# A nanobody against an antibiotic biosynthesis monooxygenase

The starting design was a nanobody modelled against a helix and neighbouring strand of an antibiotic biosynthesis monooxygenase from Alphaproteobacteria.

Target: MTALTIIVEFETHEGREEEFTALIREHARKTLEEEPGCLRFEVIKPIERDGTPIPNKVMVNELYANEAAVTAHENNPRLTRVRAANAPLLKSSRLILARSLSAKTTDQGLTPQQLNASNDD

Starting design: EVQLVESGGGLVQPGGSLRLSCAASRFTGEIGYEYWVRQAPGKGLEWVSEISWKNGEKKYPDSVKGRFTISRDNAKNTLYLQMNSLRPEDTAVYYCAAEVMRKEGSYIPIIFYYRGQGTLVTVSS

In silico complex, binder last:
């Protein structure tokens, strides 16, 4: 059983980024609600090293439990509607499908919960 | 640059048929998906058909399934939507659209999105 990461870079038309961001955030929320095999669906904004947002660029970072979970996502009837709603807002996108090469327990930092638990004593 | 031009819209009586065409200029990549969407007056965009170039699978929402058929003539670079048993609620501006993949010196292609200007379909007595 091999978890799969999907990273998508979106380039929006000028002036359409806010509208696209709202749509993709709703898509992320519904995917997490509807698909038990979707373990993460994060909408993120690329920035310059100084923190300046890069205009007309939005990304998503998705984690799926296995190939069957990716297939279930691809077959979700809602995806066609989402694609059709998003497409007028986009100039381009690039999808990267990947497997993790890192050990989960040794390559991750502390969670916020783990950090907060240390303050008591 | 890809251009998509819809045609075949018009006024038709309920129960009638129309065939929409979408002529495309030359593509400089591989088509991934082509689809039809519509926008009724005062409404948002609603997809009404999609065809995948990977496996030829055609998809329709329940609102048009059995009445609408998407097809493509690759020699003419033209997408079609056959609309039968038309109803007043099918009145809308219809747009064709395409997702075109191009490699940019990478093993991961970039998808470019194109949509036409639309053609009006009015279904009324």
């Amino acid at each position: 059983m091999t978890a799969l990461t999907i990273i998508v870079e979106f380039e929006t038309h000028e002036g359409r980024e806010e509208e696209f961001t709202a749509l993709i955030r709703e898509h992320a929320r519904k995917t997490l609600e509807e698909e038990p095999g979707c373990l993460r669906f994060e909408v993120i904004k690329p920035i310059e090293r100084d923190g300046t947002p890069i205009p007309n660029k939005v990304m998503v970072n998705e984690l799926y439990a296995n190939e069957a979970a990716v297939t279930a996502h691809e077959n979700n009837p809602r995806l066609t509607r989402v694609r059709a709603a998003n497409a007028p807002l986009l100039k381009s996108s690039r999808l990267i499908l990947a497997r993790s090469l890192s050990a989960k327990t040794t390559d991750q930092g502390l969670t916020p919960q783990q950090l907060n638990a240390s303050n008591d004593d | 640059e890809v251009q998509l031009v819809e045609s075949g819209g018009g006024l038709v009586q309920p129960g009638g048929s129309l065939r929409l065409s979408c002529a495309a200029s030359r593509f400089t990549g591989e088509i991934g998906y082509e689809y039809w969407v519509r926008q009724a007056p005062g409404k948002g965009l609603e997809w009404v058909s999609e065809i995948s170039w990977k496996n030829g699978e055609k998809k329709y929402p329940d609102s048009v399934k059995g009445r609408f058929t998407i097809s493509r003539d690759n020699a003419k670079n033209t997408l079609y939507l056959q609309m039968n048993s038309l109803r007043p609620e099918d009145t809308a501006v219809y747009y064709c659209a395409a997702e075109v993949m191009r490699k940019e010196g990478s093993y991961i292609p970039i998808i470019f999105y194109y949509r036409g200007q639309g053609t009006l379909v009015t279904v009324s007595s």

In sequential numbering, binder Tyr33, Tyr35, Leu45, Trp47, Glu99 and Arg115 lay along the target's helical stretch, Thr80 to Pro88, and binder Glu50 formed a salt bridge with target Arg83. CDR3 followed the target strand, pairing with its backbone through binder Ile111 and Tyr113. Below, residues belong to the binder unless marked as the target's.

All structures and effects were computed, with nothing measured in a laboratory. Each candidate was built on and compared with the reference, the best design so far.

## Tyr33 to Lys, Tyr35 to Phe, Tyr113 to Phe

The three tyrosines touched, respectively, target Arg83, Ala84 and the helix-strand junction. Predicted affinity went down. The candidate could not be placed reliably, leaving the cause unclear.

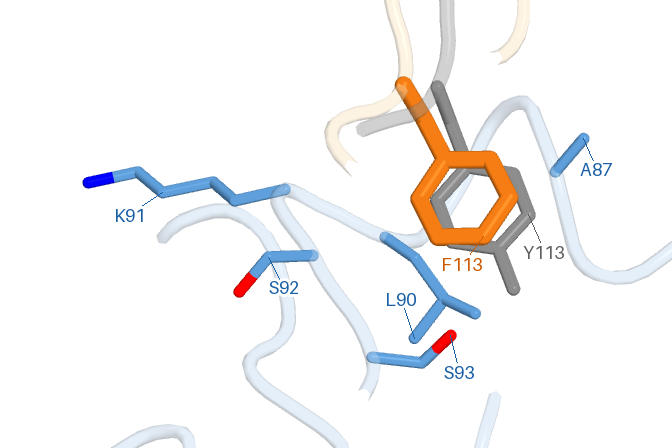
Tyr113 to Phe (old side chain gray, new orange) beside target Ala87, Leu90 and Ser93 (blue). Throughout, dashed lines are the polar contacts of just the one model drawn; some don't hold up in repeat predictions, and the text doesn't count them.

## Tyr35 to Phe, Lys59 to His, Ile110 to Gln

Tyr35 touched target Ala84, Lys59 grazed target Thr80, and Ile110 met target Arg94. For predicted binding, the combination was neutral, and it was not kept. Phe35 added target Arg83 and Ala87, His59 rested on target Thr80, and Gln110 hydrogen-bonded to target Ser92. Gains and losses may have cancelled.

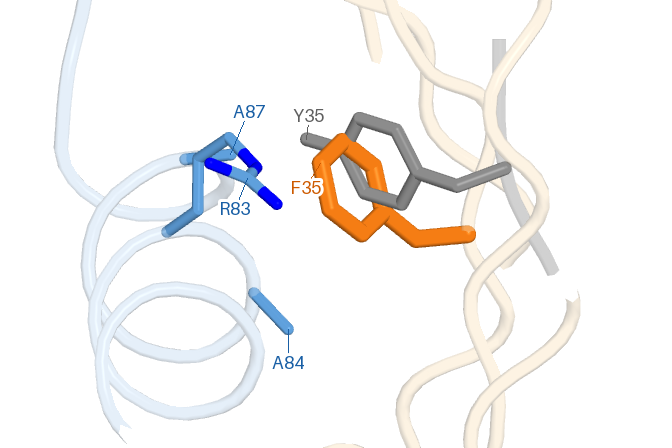
Tyr35 to Phe beside target Arg83, Ala84 and Ala87.

## Tyr35 to Trp

Tyr35 contacted only target Ala84. With tryptophan there, the binder was expected to outbind the reference, and replaced it. Trp35 spanned target Arg83, Ala84 and Ala87, as phenylalanine had, but its larger ring probably covered the alanine patch more fully.

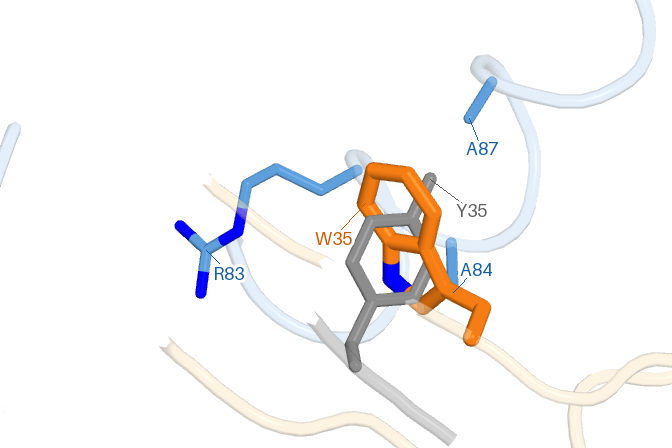
Tyr35 to Trp beside target Arg83, Ala84 and Ala87.

## Ile110 to Asp, Ile111 to Tyr, Phe112 to Tyr

These residues met target Arg94, Ser93 and Ser92, respectively. Modelled engagement improved, and all three substitutions were kept. The tyrosines preserved the old contacts, while Asp110 only brushed the strand. A more polar surface may suit this polar stretch, though the contacts gave no clear explanation.

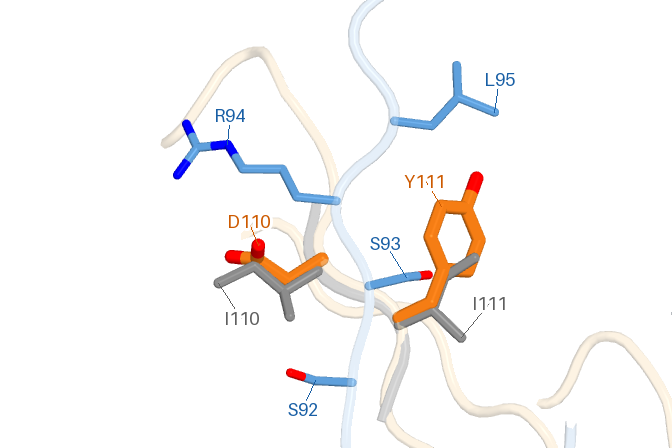
Ile111 to Tyr and Ile110 to Asp along target Ser92 to Leu95.

## Trp35 to Met, Glu50 to Thr, Tyr113 to Gln

Trp35 and Glu50 held the target helix, and Tyr113 the junction. This variant lost much of its predicted affinity. No dependable binding geometry emerged, plausibly because two rings and a salt bridge disappeared together.

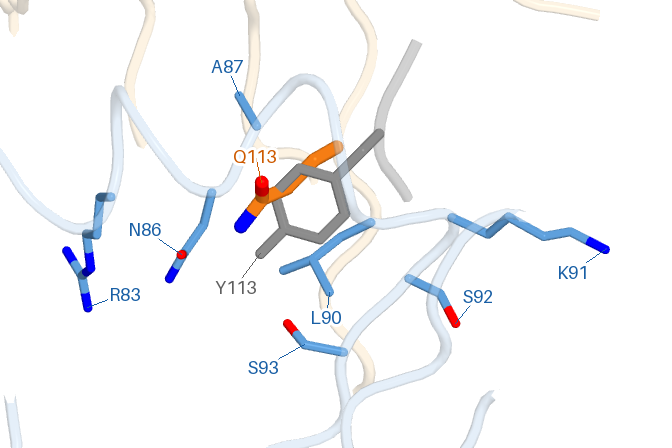
Tyr113 to Gln near target Ala87, Leu90 and Ser93.

## Tyr33 to Asp

Tyr33 leaned against target Arg83. Computed affinity fell. Asp33 and Glu99 both formed salt bridges with that arginine, while Glu50 lost its own. The new charge pairs apparently could not replace the ring and the original bridge.

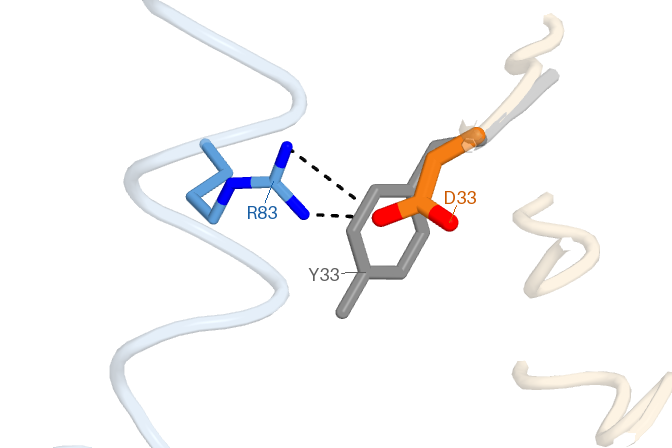
Tyr33 to Asp beside target Arg83.

## Trp35 to Val, Glu50 to Asp, Asp110 to Glu

Trp35 covered the helix, Glu50 bridged to target Arg83, and Asp110 skimmed the strand. For predicted binding, the set was strongly detrimental. Glu110 reached target Arg94, but Val35 retained only target Ala84 and Asp50 lost the bridge. Both shortened side chains probably lacked reach.

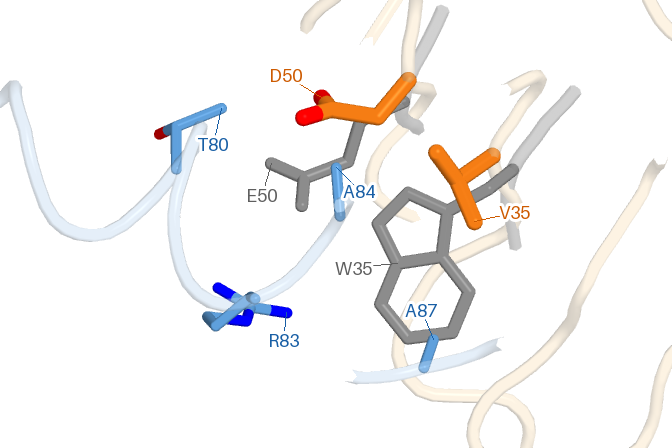
Trp35 to Val and Glu50 to Asp near target Thr80, Arg83, Ala84 and Ala87.

## Trp35 to Tyr, Asp110 to Tyr, Tyr111 to Ile

Trp35 lay across the helix, Asp110 grazed the strand, and Tyr111 paired with target Ser93. With these substitutions, the binder was expected to underperform the reference. Ile111 kept the pairing and Tyr110 hydrogen-bonded to target Arg94, but Tyr35 missed target Arg83, likely undoing tryptophan's benefit.

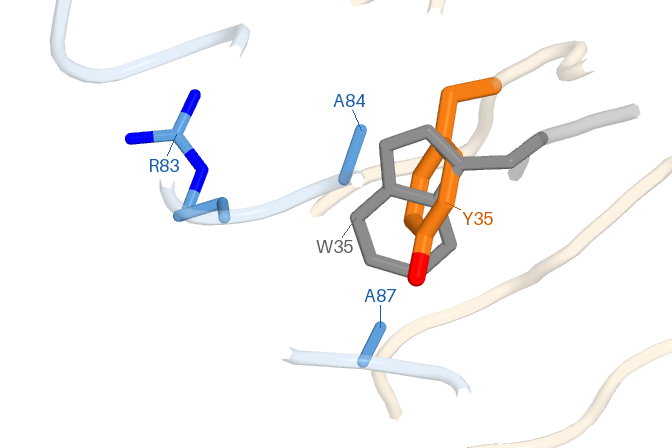
Trp35 to Tyr beside target Arg83, Ala84 and Ala87.

## Tyr33 to Gly, Ser106 to Asp, Tyr113 to Phe

Tyr33 touched target Arg83, Ser106 had no stable partner, and Tyr113 hydrogen-bonded to target Ser93. Modelled engagement was sharply reduced. The complex was too uncertain to interpret, although removing a ring and the Tyr113 hydroxyl may have loosened both halves of the interface.

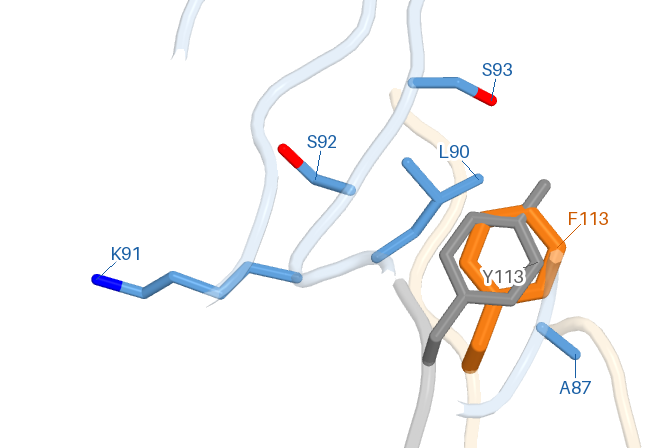
Tyr113 to Phe beside target Ala87, Leu90 and Ser93.

## Glu50 to Ile, Asp110 to Glu, Tyr113 to Phe

Glu50 bonded to target Arg83 and Tyr113 to target Ser93, while Asp110 made little contact. The variant lost predicted affinity heavily. All three replacements touched the target, but the salt bridge and hydrogen bond were gone, suggesting that packing did not compensate.

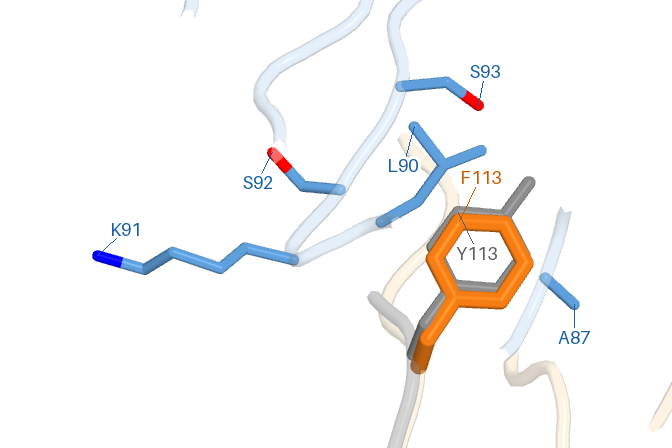
Tyr113 to Phe beside target Ala87 and Leu90 to Ser93.

## Tyr33 to Glu, Ile108 to Met, Pro109 to Phe

Tyr33 met target Arg83, Ile108 lay on target Arg94 and Ile96, and Pro109 brushed the strand. Predicted affinity dropped. Met108 kept its position's contacts, and Phe109 gained packing and a backbone hydrogen bond with target Leu95. However, Glu33 displaced Glu50 from target Arg83, as aspartate had, perhaps outweighing that gain.

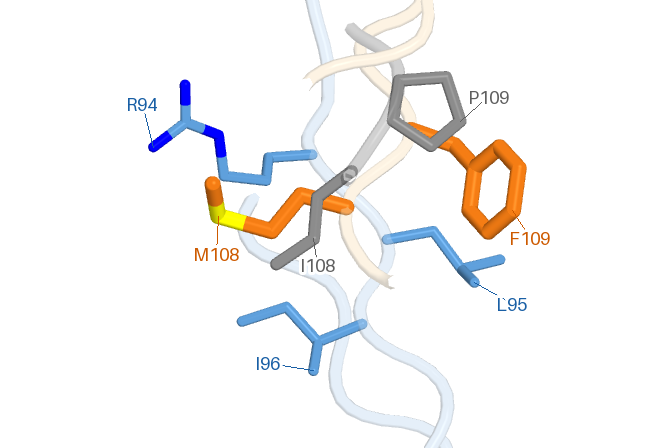
Ile108 to Met and Pro109 to Phe along target Arg94, Leu95 and Ile96.

## Tyr33 to Phe, Tyr111 to Leu, Tyr113 to Leu

These tyrosines met target Arg83, Ser93 and the junction, respectively. Replacing them was highly detrimental to predicted binding. Without a trustworthy model of the complex, the loss could not be traced to one position.

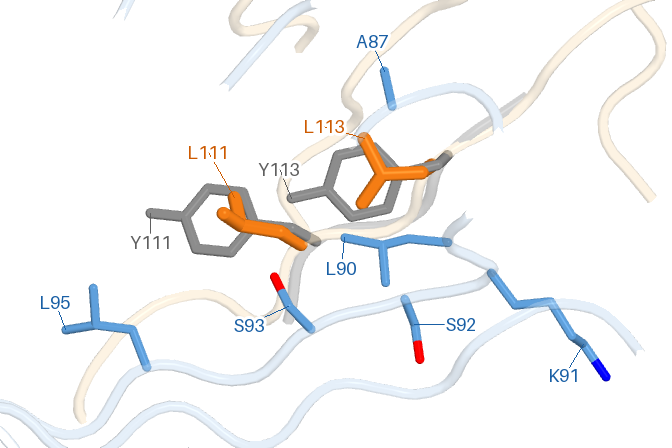
Tyr113 to Leu and Tyr111 to Leu near target Leu90, Ser93 and Leu95.

## Thr28 to Pro, Pro109 to Phe, Asp110 to Asn

Thr28 had no lasting contact, and the other two only skimmed the strand. Carrying these substitutions, the binder was expected to outbind the reference, and succeeded it. Phe109 paired with the backbone of target Leu95, Tyr107 engaged target Ile96 and Leu97, and Glu104 bridged to target Arg94. Removing proline, which lacks a backbone NH, may have extended the pairing, though that substitution was never tested alone.

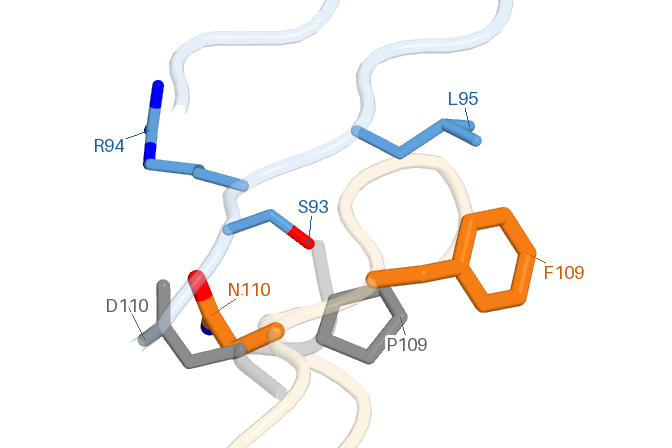
Pro109 to Phe and Asp110 to Asn along target Ser93, Arg94 and Leu95.

## Tyr107 to Ile

Tyr107 rested on target Ile96 and paired with the backbone of target Leu97. Computed engagement was reduced. Ile107 merely grazed target Leu95, and the Glu104 salt bridge vanished, suggesting that the ring had steadied this part of CDR3.

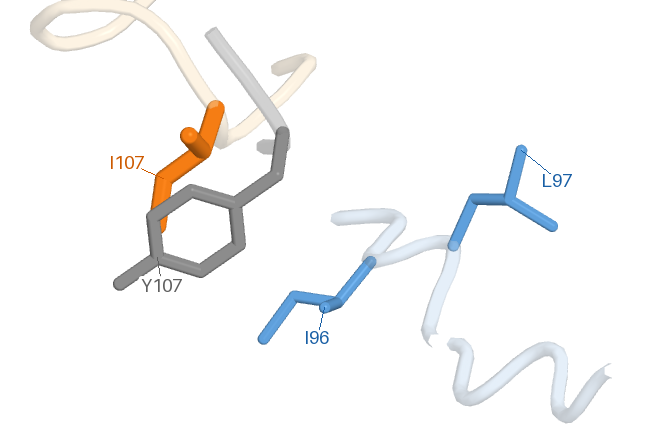
Tyr107 to Ile beside target Ile96 and Leu97.

## Trp35 to Ile, Glu50 to Tyr, Tyr111 to Val

Trp35 and Glu50 held the helix, while Tyr111 touched target Ser93 and Leu95. The variant suffered a large loss of predicted affinity. Ile35 and Tyr50 both missed target Arg83, and Val111 kept its backbone bond but left target Leu95. Poorer helix coverage probably contributed.

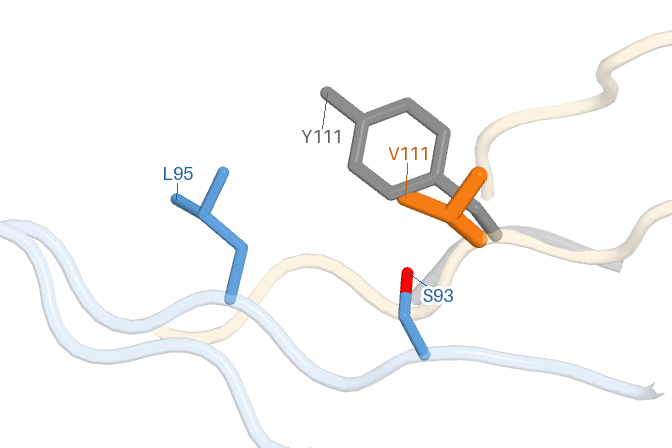
Tyr111 to Val beside target Ser93 and Leu95.

## Tyr33 to Glu, Phe109 to Leu, Tyr111 to Ala

Tyr33 hydrogen-bonded to target Arg83, and the other two rings lay against target Leu95. Predicted affinity fell steeply. Backbone pairing survived, but the packing against that leucine was lost and Glu33 again displaced the Glu50 bridge. Both changes may have mattered.

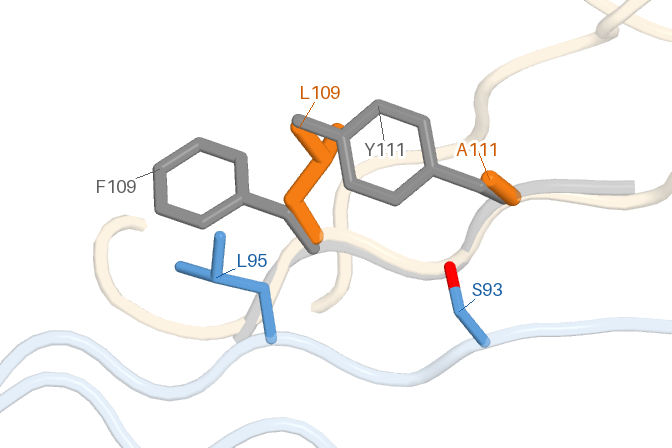
Tyr111 to Ala and Phe109 to Leu beside target Ser93 and Leu95.

## Trp53 to Ala, Lys59 to Ala, Gly105 to Ser

Only Lys59 had steady contacts, hydrogen-bonding to target Thr80 while sitting near the likewise positive target Arg83. For predicted binding, the set was beneficial, and it was kept. Ala59 scarcely reached the target, and Tyr113 lost its hydrogen bond to target Ser93. Relief of charge repulsion was a plausible cause, though the other substitutions may have contributed.

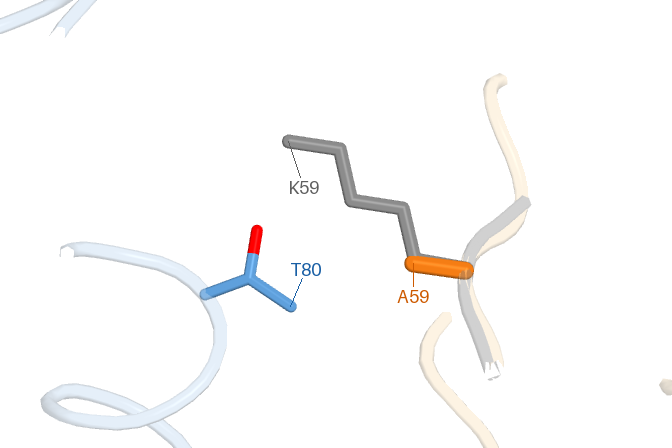
Lys59 to Ala beside target Thr80.

## The accumulated substitutions

That candidate was the best overall, with far better predicted binding than the start. It carried Pro28, Trp35, Ala53, Ala59, Ser105, Phe109, Asn110, Tyr111 and Tyr112.

Final design: EVQLVESGGGLVQPGGSLRLSCAASRFPGEIGYEWWVRQAPGKGLEWVSEISAKNGEKAYPDSVKGRFTISRDNAKNTLYLQMNSLRPEDTAVYYCAAEVMRKESSYIFNYYYYRGQGTLVTVSS

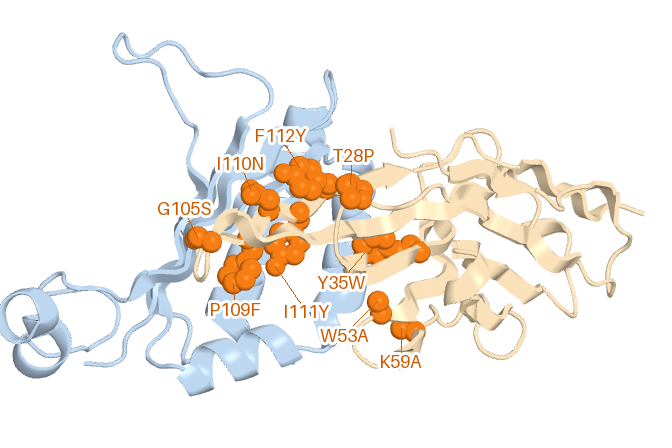
The final complex, with the target pale blue, the binder pale orange and substituted side chains as orange spheres.

At the target helix, the predictions favored tryptophan at binder position 35, with Tyr33 and Glu50 engaging target Arg83. Along the strand, they favored extended backbone pairing through aromatic Tyr107, Phe109, Tyr111 and Tyr113, with hydrophobic Ile108 alongside. Every candidate replacing Glu50 or Tyr113 fared worse, though neither was changed alone.

The predictions disfavored an acid at position 33, smaller side chains at 35 and isoleucine at 107. More tentatively, they argued against proline at 109 and a positive charge at 59, close to target Arg83.